Biochemist: The target is the hydrogenase expression protein HupH, from Alteromonadaceae, with this sequence: MTEELIFMTSNAEKTGNVMPLLHQIRHALSQLIERQEQTTIDLRRLPLSASEEAQLEAFLGHGEVKADIQALGDTVLIESRYAGVWLEIHYNEDVEIMGKYVHICTCPPIIKSQPEDMVLSLSNIVSDIHSLSHQSSDETAKED

The starting minibinder is: SQAKVEESWGLAEKMIKGRLTVAEGRRMRALVREIAADPAYSPQNRHVASLDLKDVEEWLAAQ

Modelled complex:
Amino acid sequence: MTEELIFMTSNAEKTGNVMPLLHQIRHALSQLIERQEQTTIDLRRLPLSASEEAQLEAFLGHGEVKADIQALGDTVLIESRYAGVWLEIHYNEDVEIMGKYVHICTCPPIIKSQPEDMVLSLSNIVSDIHSLSHQSSDETAKED
Amino acid sequence: SQAKVEESWGLAEKMIKGRLTVAEGRRMRALVREIAADPAYSPQNRHVASLDLKDVEEWLAAQ
């Protein structure tokens, strides 16, 4: 690309800046407090430059909670220094960012256990408890 | 203009802090109506203005 095209593209991208996004977050946090409404903002769908993303993340900072969720790819969930405002980042196996979200909520849904997983867990824990109980009983009988 | 956008953000901050007067509320409502309706403003500015419009209308109705 020519230098003129790159310059023109950069100027066009500056029409979407970080300040409107921060005010969107402000409004969303107000709605969370007043009406318990949750908001998710997909940062990958916004026309943000790398510099603007860095500014946003520096503004949000880090709060008290961080979660690492390990699945087929890693997900990092970071509470910002503003309670109720969270950053969620999805990575693929090559450590490339596949998704980046700001959640305005009391507790991000991604950390909730799914009902079908809980049903399976109940079956597994019952089975494992049974095995442990029988192992202990068998060991006591053998010692005699 | 960008100056009007910034003025509307400042008035919204006053509203949240409980420092907005009724006259300022009417000014805020006029600003965010203009911003939300004018395609010369960026889509993101128009979106924030439309959100703030709902808030300031409710705020004014409660005064």

Structural biologist: Every structure and binding effect here is a computer prediction rather than a measurement.

Biochemist: The first step is W9T. The binder's W9, in helix 1, lies against the target's M19, P20 and H23. Tell me what the substitution does to predicted affinity.

Structural biologist: Lowers it sharply, and the variant cannot be placed reliably on the target. Tryptophan has a broad ring system that can cover a methionine, a proline and a histidine together. Threonine is presumably too small to span that patch.

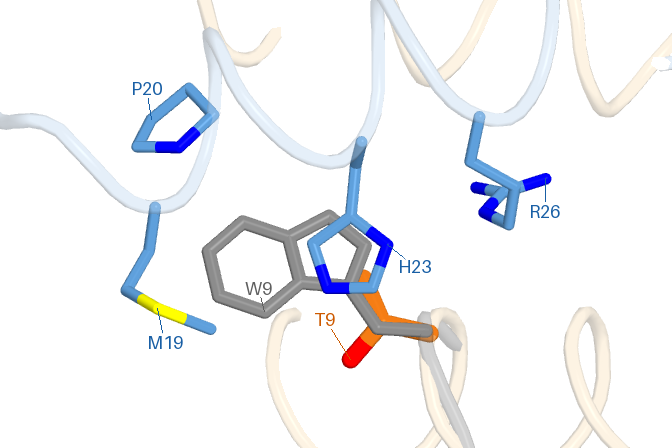
W9T laid onto the starting pose near the target's M19, P20, H23 and R26, with the old side chain gray, the new one orange and target residues blue. Each close-up shows one of several predicted models, with close polar atoms joined by dashes; the discussion ignores those that don't recur across predictions.

Biochemist: How would W9N, replacing that same ring over the target's M19, P20 and H23, change engagement?

Structural biologist: It weakens predicted engagement, and the binding position is again uncertain. Asparagine's amide is flat, but it is small and polar, probably a poor substitute on a largely nonpolar surface.

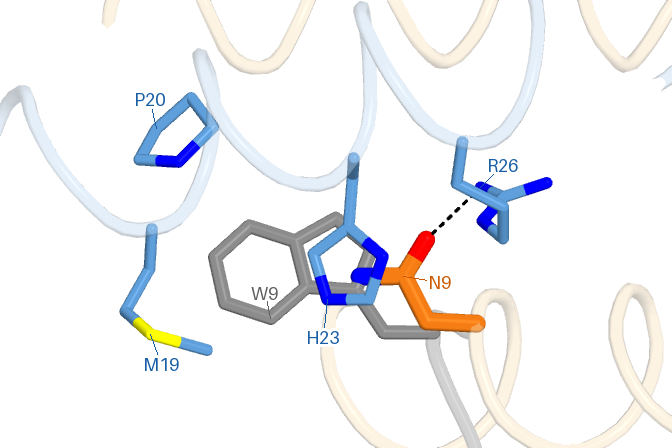
W9N with the target's M19, P20, H23 and R26.

Biochemist: The binder's L51, in helix 3, rests on the target's H27 and also makes a backbone hydrogen bond to it. What's L51I likely to do to binding?

Structural biologist: Likely diminish it, with no dependable arrangement for the complex. Isoleucine is just as greasy but branches closer to the backbone, so I infer that shape matters against this histidine.

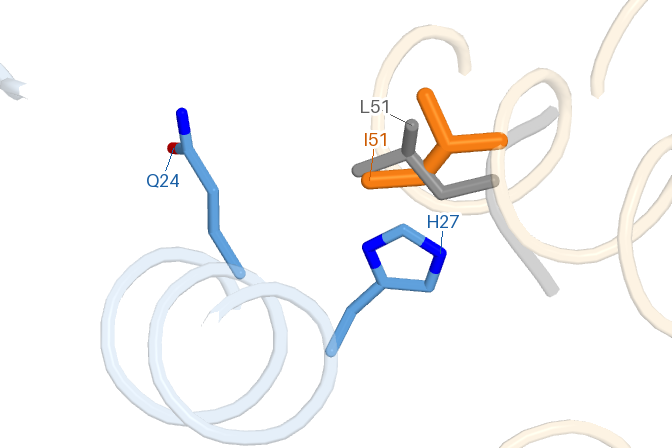
L51I with the target's Q24 and H27.

Biochemist: The binder's D52, also in helix 3, forms a salt bridge with the target's R26. Does D52N render the binder less effective?

Structural biologist: Yes, it is predicted to be less effective, and how it docks is unclear. Asparagine keeps nearly the same shape and removes the charge, which suggests that the arginine needs a negative partner.

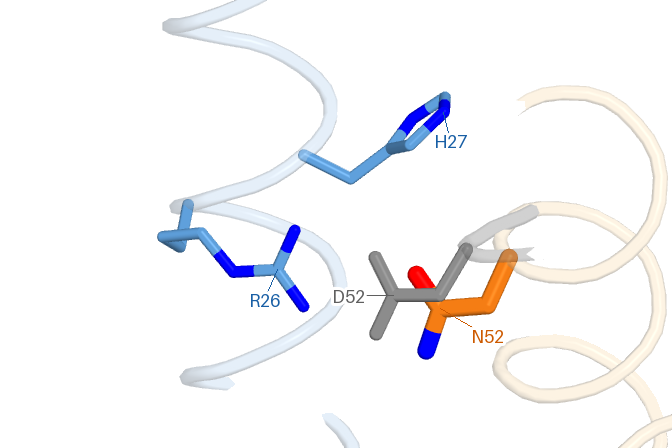
D52N with the target's R26 and H27.

Biochemist: In what direction, if any, would D52M move binding? It puts methionine where the aspartate pairs with the target's R26.

Structural biologist: Downward in the prediction, again without a trustworthy placement. Methionine could in principle lie along the arginine's hydrocarbon stem, but that apparently cannot make up for the ion pair.

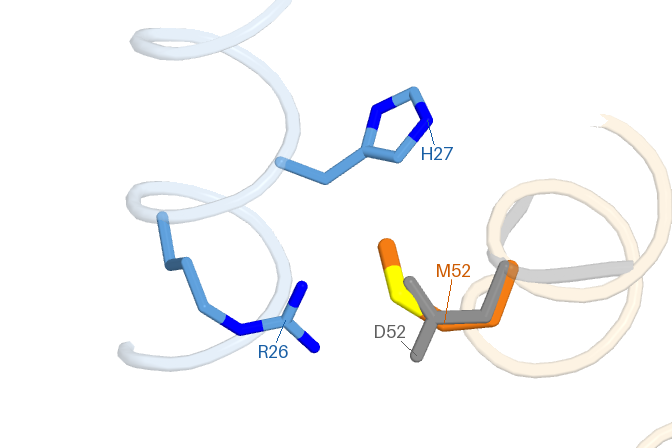
D52M laid onto the starting pose, with the target's R26 and H27.

Biochemist: Farther along helix 3, the binder's E58 makes a salt bridge with the target's R35. Tell me what E58A does to affinity.

Structural biologist: Leaves predicted affinity about the same, so the starting design remains the current lead. Alanine makes no lasting contact with the target. This bridge seems to contribute little, perhaps because water competes well for charges at the edge of an interface.

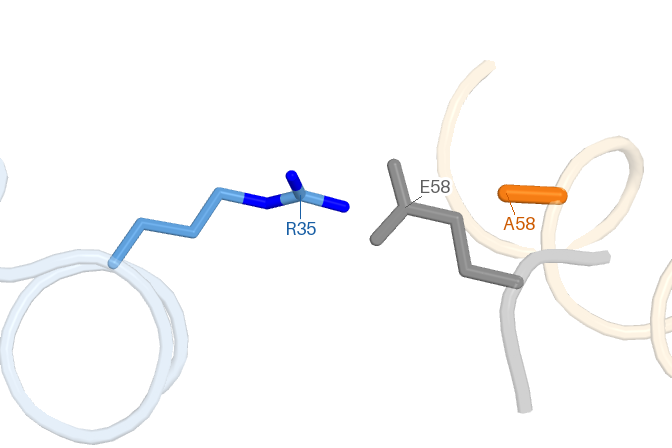
E58A with the target's R35.

Biochemist: The binder's A12, in helix 1, only grazes the target's R26. How would A12L change engagement?

Structural biologist: It weakens modelled engagement and leaves the binder's position in doubt. There may be too little room for leucine, which could crowd the arginine that D52 pairs with.

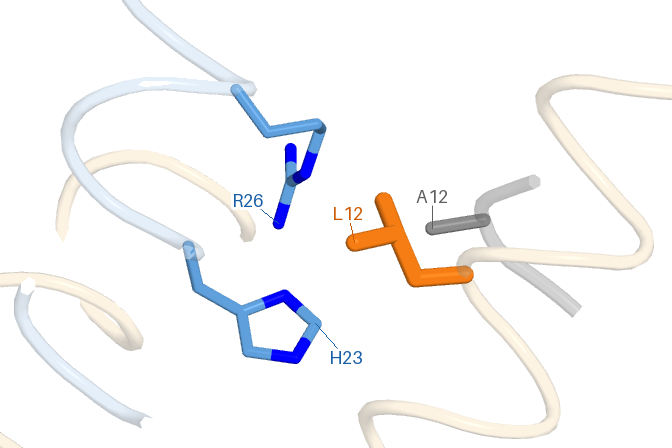
The binder's A12L with the target's H23 and R26.

Biochemist: What's E58R likely to do to binding, reversing the charge that pairs with the target's R35?

Structural biologist: Likely next to nothing, and it is not kept. The new arginine lies against R35, bringing like charges close together. Their contact may offset some repulsion, but given the alanine result, the simpler reading is that position 58 matters little.

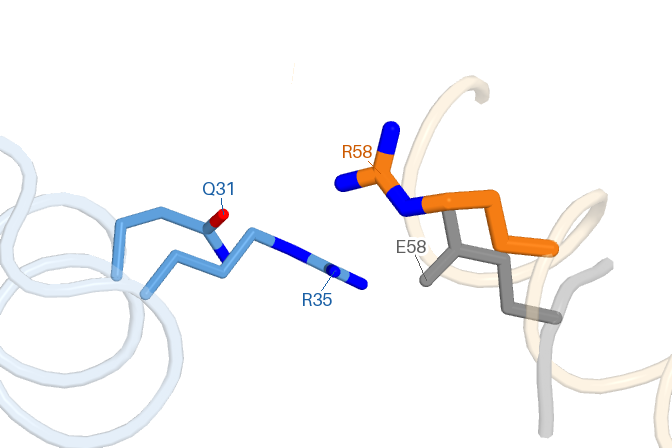
E58R with the target's Q31 and R35.

Biochemist: The binder's D55, in helix 3, hydrogen-bonds to the target's H27 and Q31 and leans on H27. Does D55F render the binder less effective?

Structural biologist: No, it is predicted to be far more effective, and it becomes the current lead. The hydrogen bonds go, and phenylalanine settles against the target's H27 and S30. An aromatic ring can bury a good deal of surface beside a histidine, without the cost of stripping water from a carboxylate. That probably outweighs the lost bonds.

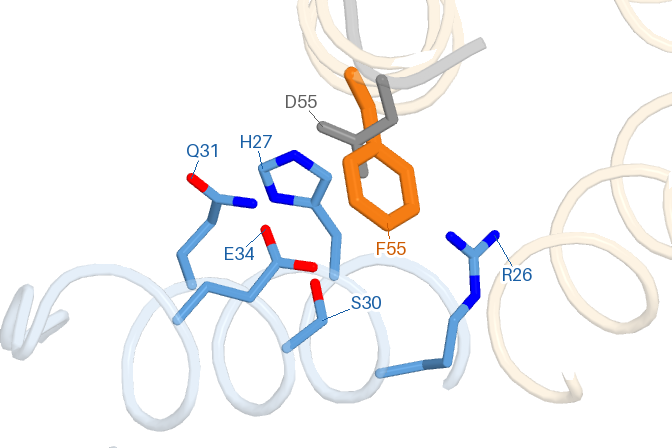
D55F with the target's R26, H27, S30, Q31 and E34.

Biochemist: With F55 in place, the binder's L51 still has its side-chain contact and backbone hydrogen bond with the target's H27. In what direction would L51E move binding?

Structural biologist: Steeply downward from the current lead, by prediction, and no convincing complex emerges. Glutamate can pair with a protonated histidine, but here it seems a poor replacement for leucine's nonpolar surface.

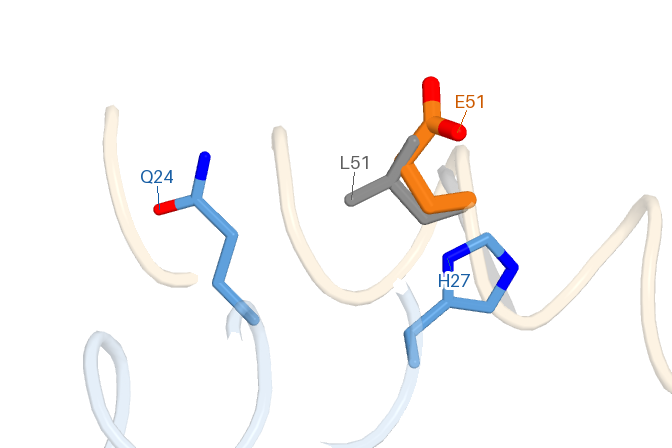
L51E with the target's Q24 and H27.

Biochemist: The binder's E13, in helix 1, sits against the target's H23. Tell me what E13K does to affinity.

Structural biologist: Lowers predicted affinity greatly, and the docking becomes unreliable. A positive charge may be unwelcome beside H23, with the target's R26 about a helical turn away. This substitution alone cannot separate gaining a positive charge from losing a negative one.

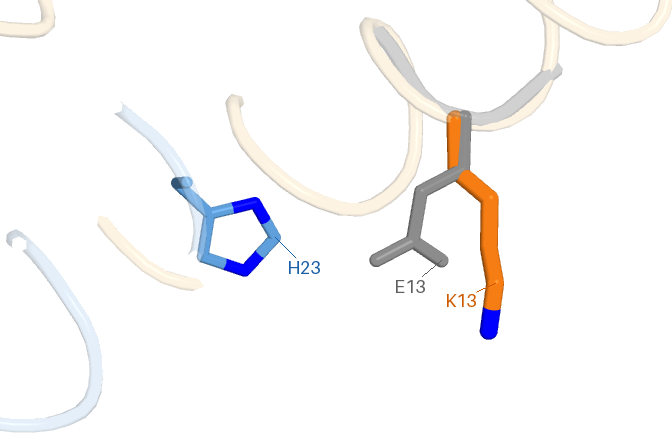
E13K laid onto the current lead's pose, with the target's H23.

Biochemist: How would W9Q change engagement? In the current lead, that tryptophan still covers the target's M19, P20 and H23.

Structural biologist: It weakens computed engagement severely, with no well-defined binding position. Glutamine reaches farther than threonine or asparagine, yet all three lose ground. The common explanation is probably the missing large, nonpolar ring.

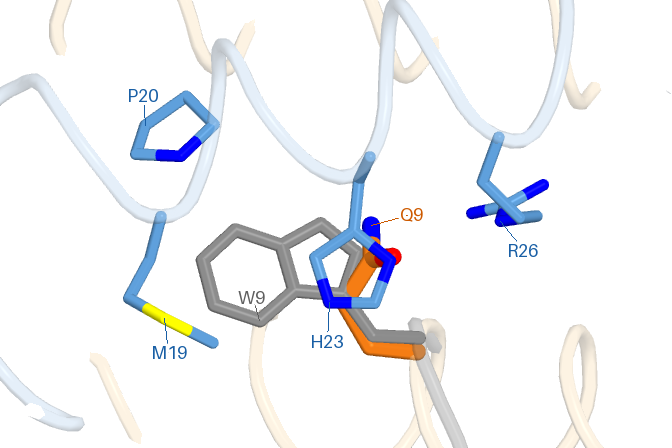
W9Q laid onto the current lead's pose, with the target's M19, P20, H23 and R26.

Biochemist: What's L51K likely to do to binding, given the leucine's contact and backbone hydrogen bond with the target's H27?

Structural biologist: Likely diminish it a great deal. Yet lysine keeps both interactions in the model, so the contacts don't explain the drop. Partly burying a charge could be costly, as with glutamate, and isoleucine's result suggests that leucine's particular shape counts too.

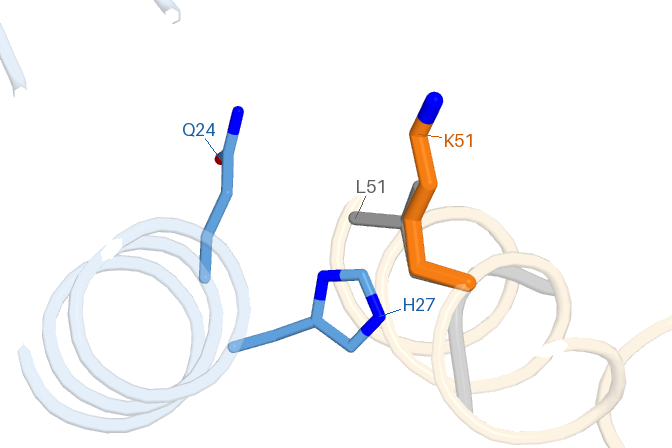
L51K with the target's Q24 and H27.

Biochemist: Does E13L, replacing the glutamate against the target's H23, render the binder less effective?

Structural biologist: No, more effective in the prediction, and the current lead now carries L13 along with F55. Leucine touches the same histidine, probably giving it a better nonpolar partner. So the negative charge looks dispensable, and lysine's trouble more likely came from its own positive charge.

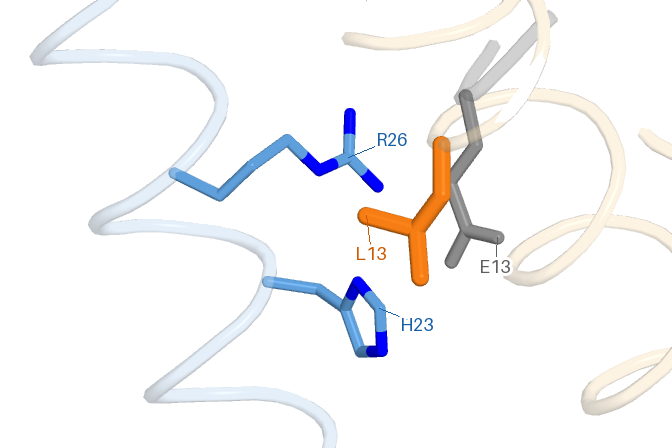
E13L with the target's H23 and R26.

Biochemist: The binder's A36, in helix 2, has no persistent contact with the target. In what direction, if any, would A36S move binding?

Structural biologist: No real direction; predicted binding stays about where it was, and the current lead keeps alanine. Serine makes no lasting contact either, which fits a small change away from the interface.

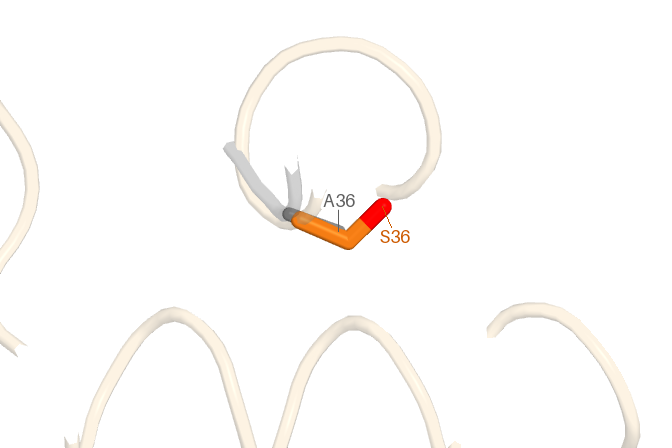
A36S, with no target residue close enough to be drawn.

Biochemist: The binder's E6, in helix 1, also has no regular partner on the target. Tell me what E6W does to affinity.

Structural biologist: Lowers it, as modelled. The tryptophan does reach the target's A12, so the contacts offer no explanation for the loss. Touching more of the target is evidently not enough to improve the prediction.

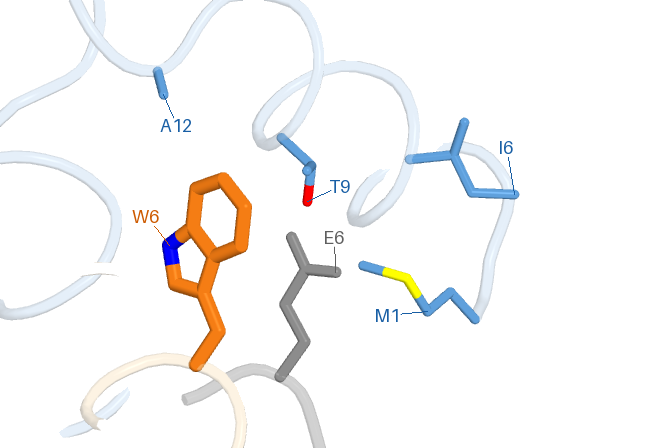
E6W with the target's M1, I6, T9 and A12.

Biochemist: How would L51E change engagement now that L13 is present? The binder's L51 still rests against the target's H27.

Structural biologist: It greatly weakens predicted engagement, as before, and the binder has no reliable placement. The gain at position 13 does not rescue it, which supports the idea that this spot needs leucine's uncharged, well-fitting side chain.

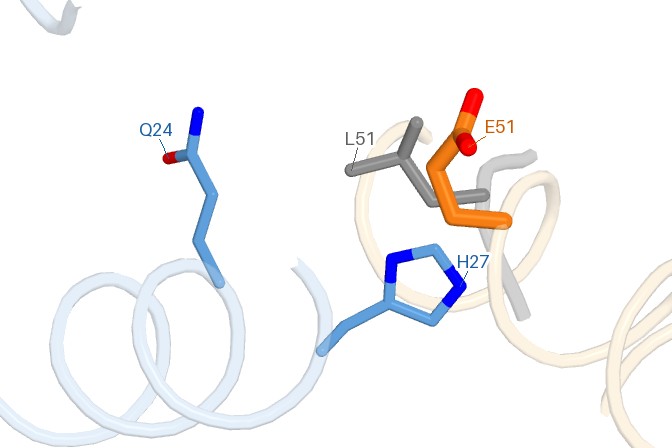
L51E in the design carrying L13 and F55, with the target's Q24 and H27.

Biochemist: The binder's I16, in helix 1, lies against the target's R26. What's I16V likely to do to binding?

Structural biologist: Likely enhance it, and V16 joins L13 and F55 in the current lead. Valine only brushes the target's R26 and S30, and elsewhere the binder's Q44 loses its contact with the target's N17. Those changes don't account for a gain. A smaller side chain might ease crowding around the arginine, but that is conjecture.

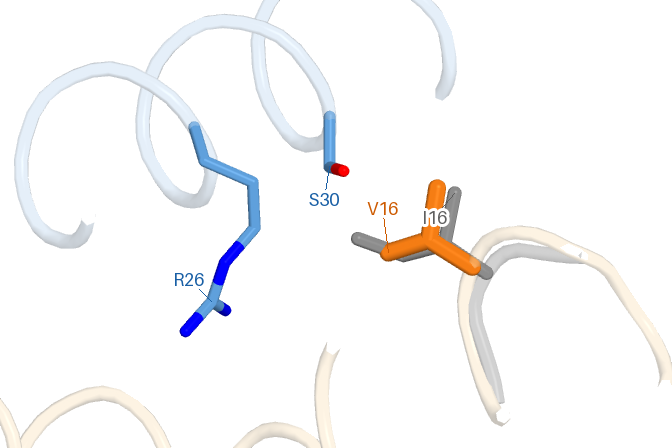
I16V with the target's R26 and S30.

Biochemist: The binder's D52 still has its salt bridge with the target's R26. Does D52T render the binder less effective?

Structural biologist: Yes, far less effective by prediction, and the shape of the complex becomes uncertain. Threonine's hydroxyl cannot supply a charge, and its branching suits helices poorly. Asparagine, methionine and threonine differ widely, so the lost negative charge is the likeliest shared cause.

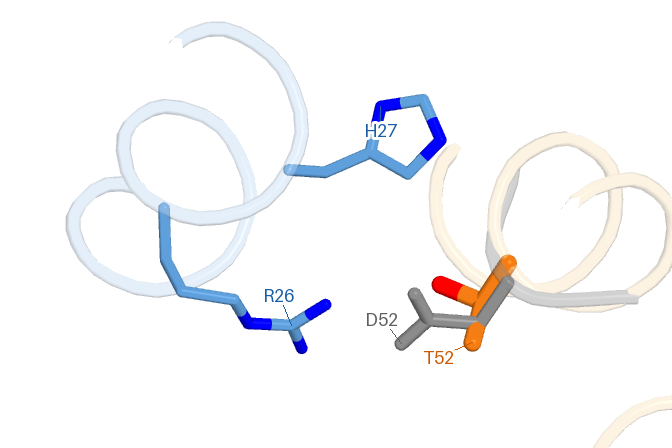
D52T laid onto the current lead's pose, with the target's R26 and H27.

Biochemist: Which design comes out best overall?

Structural biologist: The one carrying D55F, E13L and I16V. It is predicted to bind far better than the starting design, with a confidently modelled interface. Its sequence is: SQAKVEESWGLALKMVKGRLTVAEGRRMRALVREIAADPAYSPQNRHVASLDLKFVEEWLAAQ

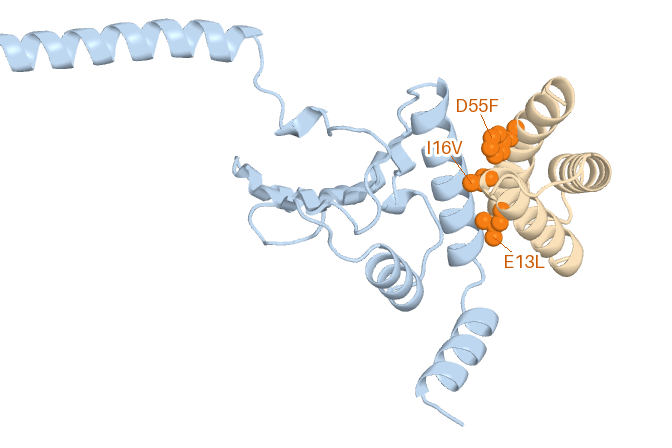
The whole final complex, with the target pale blue, the binder pale orange and the side chains that differ from the start as orange spheres.

Biochemist: So what does this target want from a binder?

Structural biologist: The predictions favor nonpolar cover for its helical surface from M19 to S30, together with one well-placed negative charge. From binder helix 1, they favor a large aromatic, W9, over the target's M19, P20 and H23, with leucine at 13 also against H23. From helix 3, they favor leucine at 51 and phenylalanine at 55 around the target's H27, and aspartate at 52 paired with its R26. Near that arginine, the smaller options do better: alanine at binder position 12 and valine at 16.

The binder's Q44 touches the target's P20 and P47, and its V48 touches P20 and Q24, but neither was varied, so their preferences are unknown. The bridge from binder E58 to target R35 looks optional, and binder position 36 tolerates serine.

The predictions argue against smaller polar residues at binder position 9, either charge or isoleucine at 51, uncharged replacements at 52, lysine at 13, and added bulk at 6 or 12. They also suggest weighing each polar contact separately: the salt bridge to the target's R26 appears essential, while the hydrogen bonds from binder position 55 are worth trading for an aromatic ring.